This site on a PII-like signaling protein from Acidaminococcaceae poses a mixed chemical problem. Its mostly helical surface has small nonpolar patches set among lysines and glutamates, so a binder has to cover the greasy parts without burying unpaired charges. The binder here is a nanobody, numbered sequentially rather than by an antibody scheme.

Target sequence: MKFVKLYELKIFTAEDVLCGDEPFYKAVFKEARRLGLGGGTMIRADAGYGRQIRGNDGRAVPVFFSGSYNLPLIIEIVDTKEKLATLYPFLEKNGEKHFMAVIVPLTALHTKYVEENGAKLDRPPLPLMDEPDC

Starting nanobody: QVQLVESGGGSVQPGESLRLSCQASGRSVRLDIMAWYRQAPGKQRELVAIILRSGEALYGDSAWGRFTISRDNTRNTVYLQMTSLNVEDTAVYYCNGMELNDEYPLLYERYWGRGTQVTVSS

Predicted starting complex, target first:
């Protein structure tokens, strides 16, 4: 059984955080794919609270089941430390947006999935998804 | 303090080649990621290529198939081999380095060179 050291980048944000006309989470995925990161998952929570969950005036807003549409989001991207770091300038550029980013060291089982998604990066960028608006 | 110094820029005709170099100097530093960026007059700075310490490379759309990034970790140097140059490649080319913090991975330092001019004209 083989294990490899990887890192998880977790980004806590919300549905109403925007990059131009689209949600910020889509911009994060556009940049991450352009940089050849192995994959990402977005989790939409049923409820939560925090400074990243904002109303139209940017103030924090409690979120309840009863019809709130500004739900908390968690974005998770797992890769090597170096590959994740290629995304850091994008996150820093967008530092005024309401999100919190953390990085967690992991021990990952080295499966075929991990081997195949540890990107080999002589790939051209994807033309229609190359740059987020922010 | 770490300084990045680019060299190898100059004037060439369309179809010719140039090789840019960038050497890190100053305190001993491990640059985990090195990159080339460029900026043409009136345009925003754009990514040309990235290279990791492993030698793994990523290319921007304008560089794909024509440019090759490489690095020599022993000499702390990154190179950009540019071939089949055209007038749209005229720009100031900037070297960039990123030093990651071992204890706090989201803490990092970025270093920029002063740039080297590449001019492609008939």

All structures and changes in binding are computed estimates, and none has been tested experimentally. Each candidate is built on the incumbent, the best design so far, and compared with it.

## Candidate 1

With D32→V, I33→A, A57→P and L106→F, computed binding goes down. V32 replaces a like-charge pairing with packing against target E82, and F106 in CDR3 adds target L9 and A101 to the leucine's contacts. However, A33 loses the isoleucine's hold on target A85 and T86, P57 makes no steady contact, and the pose shifts. Those changes may outweigh the new packing, so the starting design stays.

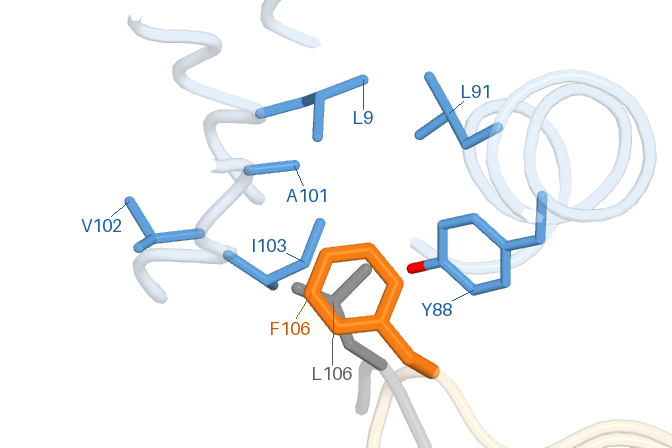
L106→F near target L9, Y88 and I103, with the old side chain gray, the new one orange and target residues blue. Only one of the repeated predictions is pictured each time, with dashes for its possible hydrogen bonds; the description keeps to bonds found in a majority of the models.

## Candidate 2

D32→Y, I50→L, L100→I and L106→V together lower computed binding. Y32 finds no lasting partner, while L50 still rests on target T86. I100 keeps target K81 and A85 but loses E82. V106 only grazes target I103, where leucine also covers Y88 and V102. Shorter reach from CDR3 is a plausible cost, despite new hydrogen bonds elsewhere.

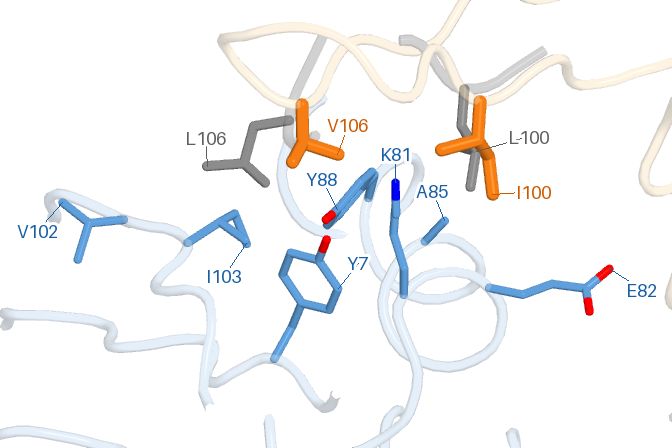
L100→I and L106→V beside target K81, A85, Y88 and I103.

## Candidate 3

L52→K and L58→Y send computed binding far down. In the incumbent, these CDR2 leucines lie against target E82 and L35, respectively. A lysine near a glutamate looks attractive on paper, but the candidate has no reliable pose, so contacts cannot tell us whether the charge, the bulkier ring or both are responsible.

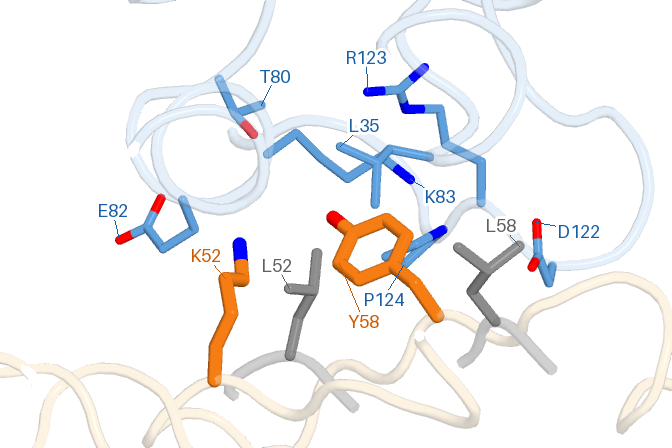
L58→Y and L52→K near target L35, E82 and K83.

## Candidate 4

After E56→L and R110→T, computed binding falls. L56 still touches target K83 but cannot form the glutamate's salt bridge, and its contact with target L121 is gone. The short T110 loses the arginine's packing on target P89. Either loss could explain the drop, which comes despite a new backbone hydrogen bond from binder P105 to target Y88.

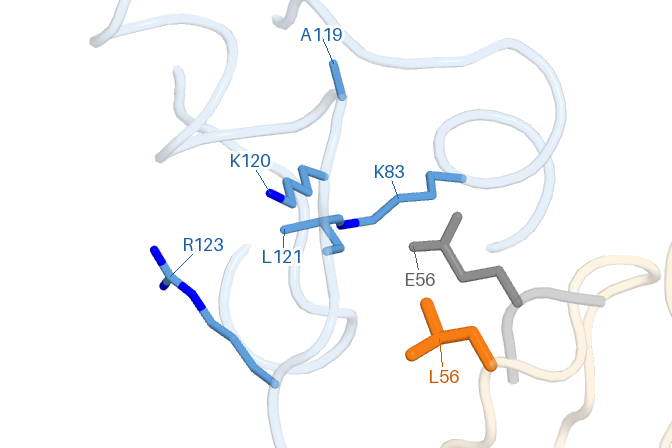
E56→L beside target K83 and L121.

## Candidate 5

This candidate carries E56→K, L100→A, D102→N and Y108→H, and computed binding drops steeply. The incumbent's E56 and D102 form salt bridges with target K83 and K81, L100 covers the same helix, and Y108 engages target Y88 and E92. No dependable pose emerges. Removing both acids, placing a lysine near a lysine and trimming the packing probably costs too much at once.

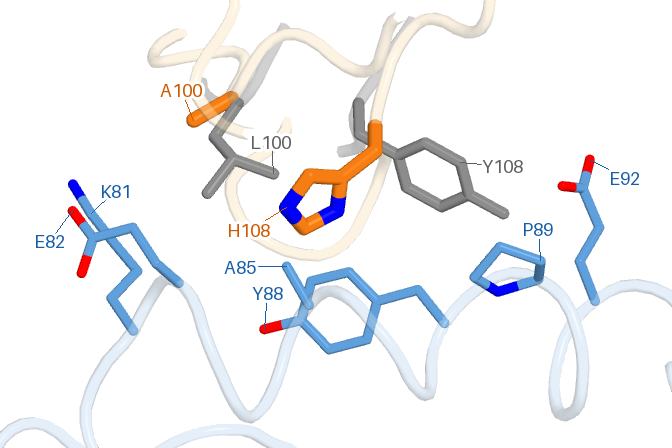
Y108→H and L100→A laid onto the incumbent's pose, near target K81, A85, Y88 and E92.

## Candidate 6

Pairing D102→W with L106→Y takes computed binding far down. Tryptophan cannot replace the aspartate's salt bridge to target K81, and tyrosine brings a polar hydroxyl to where leucine meets target Y88, V102 and I103. Both are reasonable suspects, but the modelled placement is too uncertain to confirm either.

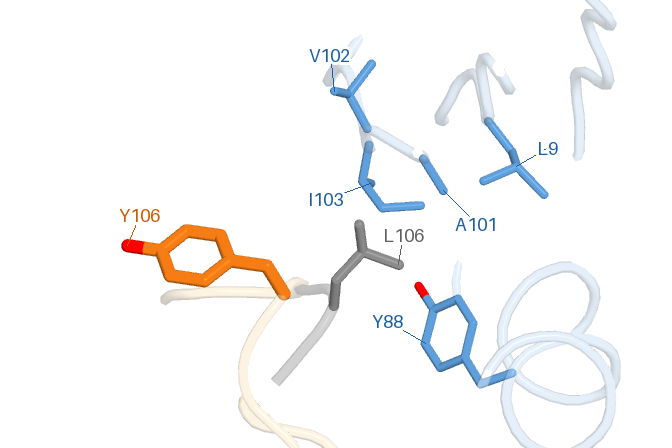
L106→Y near target Y88, V102 and I103.

## Candidate 7

With Y59→W, M98→F, L100→Y and L106→M, computed binding falls sharply. The original Y59 only brushes target P125, whereas M98 and L100 both sit on target A85, and L106 reaches the neighboring strand. Two new aromatic rings might crowd the helix face, though there is no trustworthy pose to check that against.

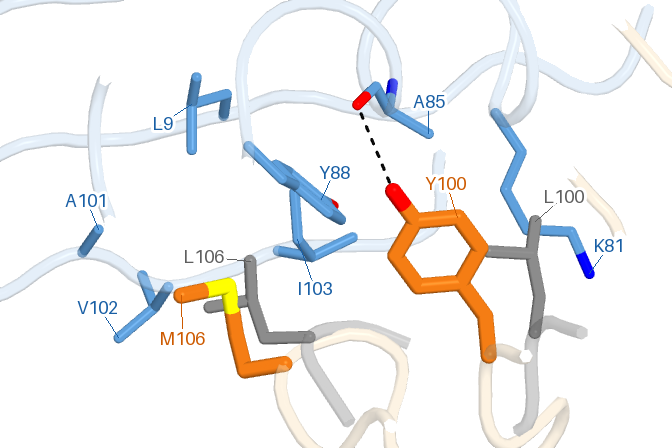
L106→M and L100→Y beside target K81, A85, Y88 and I103.

## Candidate 8

L52→F and L58→N bring computed binding down. F52 extends the contact with target E82 to K83 and T86. N58 trades packing on target L35 for a hydrogen bond to its backbone. An amide must shed water to make that bond, so the trade may not repay the lost nonpolar contact, although the phenylalanine could also contribute.

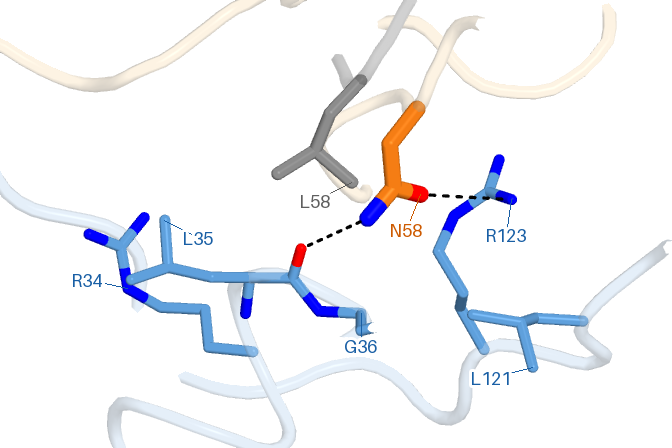
L58→N next to target R34, L35 and G36.

## Candidate 9

The substitutions are L52→E, L58→G, L100→Y and L106→V, and computed binding goes down a long way. All four leucines pack against the target in the incumbent, and without them no convincing pose is found. E52 would presumably repel target E82, while G58 has no side chain to offer target L35.

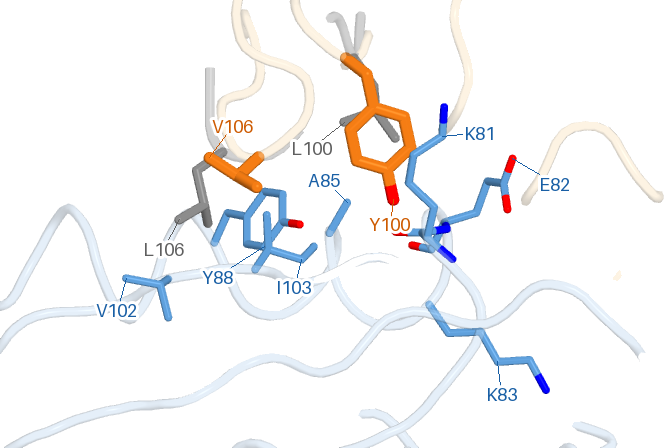
L106→V and L100→Y laid onto the incumbent's pose, near target K81, A85, Y88 and I103.

## Candidate 10

D32→I with R110→Q produces a large fall in computed binding. Isoleucine removes an acid from beside target E82, and glutamine replaces the arginine lying on target P89. The new pose is uncertain, and the old contacts do not explain a loss this big.

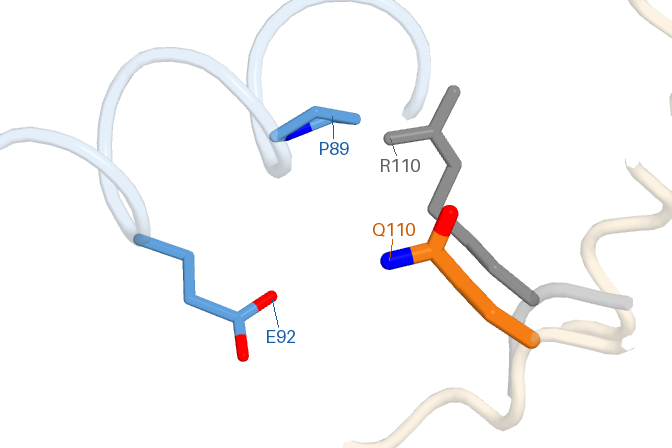
R110→Q near target P89 and E92.

## Candidate 11

Under L100→M, D102→W, Y108→F and R110→W, computed binding plunges. The substitutions remove the acid that pairs with target K81 and the hydroxyl that bonds to target E92, while reshaping the side chains over target A85 and P89. Added bulk may be a poor replacement here, but no reliable pose shows where it goes.

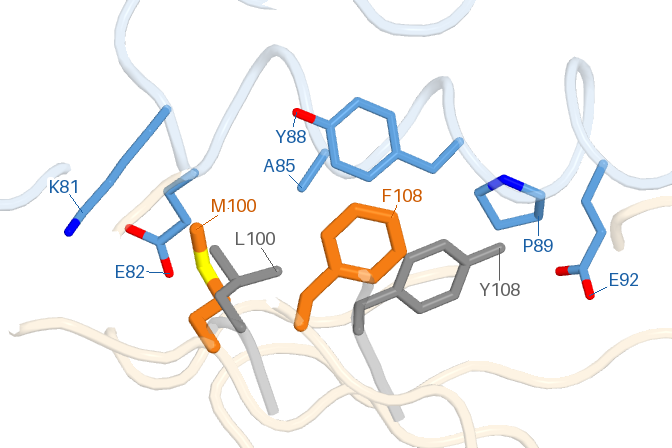
L100→M and Y108→F beside target K81, A85, Y88 and E92.

## Candidate 12

I50→V, A57→Y, P105→R and L106→F drive computed binding far down. The incumbent's I50 rests on target T86, A57 skims target L121, and P105 and L106 share target I103. Replacing proline could loosen CDR3 and bring positive charge near target K81, but without a credible pose that is conjecture. The starting design remains the incumbent.

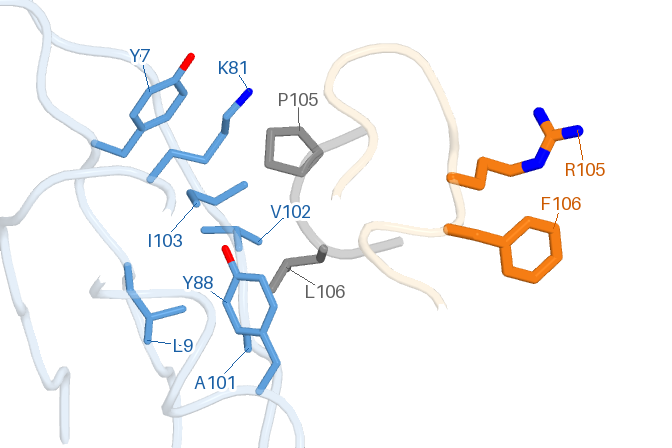
L106→F and P105→R laid onto the incumbent's pose, near target Y7, K81, Y88 and I103.

## Candidate 13

With A57→L, M98→I, Y108→G and R110→L, computed binding goes up. L110 spreads across target Y88, P89 and E92, where arginine meets only P89. G108 gives up the tyrosine's hydrogen bond to target E92 and most of its contact with Y88, so the leucine may be taking over that surface. I98 keeps target A85 and P89, and L57 forms a backbone-to-backbone hydrogen bond with target D122.

The framework joins in, with binder Y37 on target P89 and binder Q44 bonding to target K93, although CDR3 loses some strand contacts. No single substitution can claim the gain, and all four carry forward into the new incumbent.

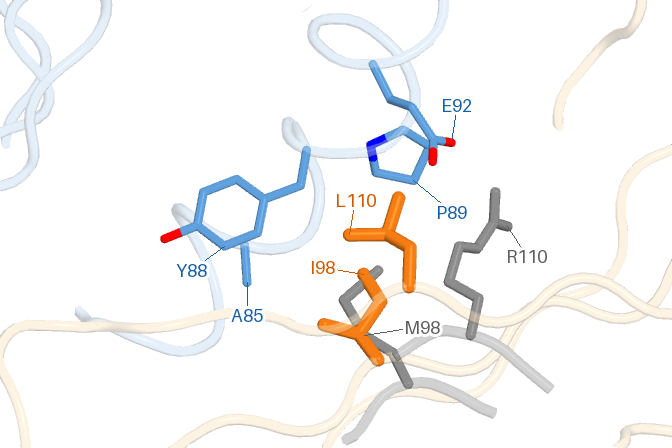
M98→I and R110→L beside target A85, Y88, P89 and E92.

## Candidate 14

I33→Q, L57→A, Y59→L and L110→V move computed binding down. V110 retains only target E92, losing Y88 and P89, which suggests that reach matters here. Q33 exchanges target E82 and A85 for T86, and position 59 still only brushes target P125. A57 keeps the backbone bond to target D122, so that bond does not require leucine. The incumbent stays.

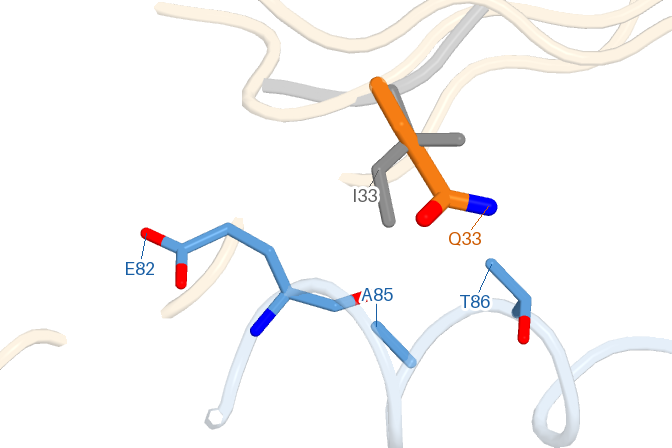
I33→Q near target E82, A85 and T86.

## Candidate 15

I50→Y and L110→M raise computed binding. Y50 keeps the contact with target T86, adds packing on target L35 and hydrogen-bonds to its backbone. Unlike N58 earlier, it makes this bond while binder L58 stays in place, which may be why the combination works. M110 covers the same three target residues as leucine, and binder R45 gains a hydrogen bond to the backbone of target P89. The two substitutions are not tested separately, and both are kept.

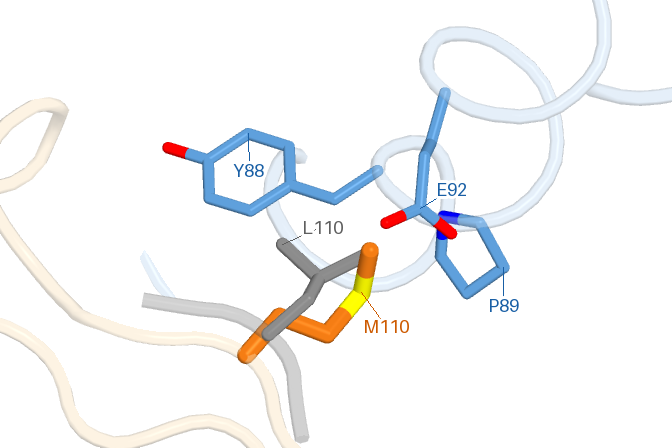
L110→M against target Y88, P89 and E92.

## What this target wants

Candidate 15 is the best design, with computed binding far above the start and a moderately confident predicted interface. It carries I50→Y, A57→L, M98→I, Y108→G and R110→M.

Final nanobody: QVQLVESGGGSVQPGESLRLSCQASGRSVRLDIMAWYRQAPGKQRELVAYILRSGELLYGDSAWGRFTISRDNTRNTVYLQMTSLNVEDTAVYYCNGIELNDEYPLLGEMYWGRGTQVTVSS

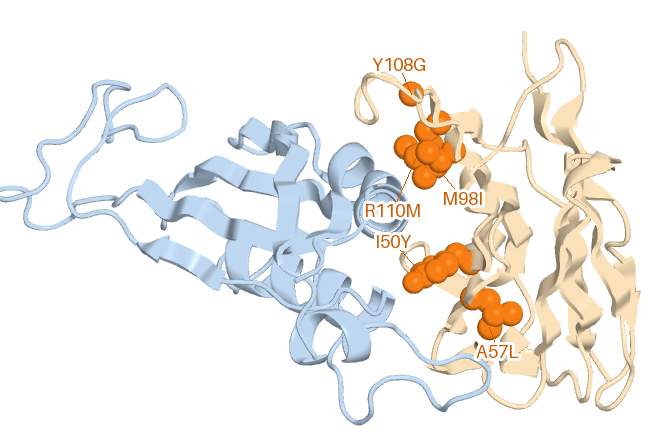
The final complex, with the target pale blue, the binder pale orange and side chains that differ from the start as orange spheres.

The predictions favor aliphatic CDR3 side chains along the target helix and adjacent strand: I98 and L100 around target A85, L106 on target Y88, V102 and I103, and leucine or methionine at 110 across target Y88, P89 and E92. In CDR2 they favor Y50 and L58 together on target L35, leucines at 52 and 57, and an acid at 56 for target K83. The binder's framework residues Y37, Q44, R45, W64 and W112 extend the interface.

They disfavor candidates that shorten positions 106 or 110 to valine, put aromatic rings at 100, 102 or 106, add charge at 52 or remove it at 56. Because substitutions always come in groups, these are patterns rather than isolated effects. Overall, the predictions favor keeping the nonpolar patches covered and adding hydrogen bonds alongside that packing.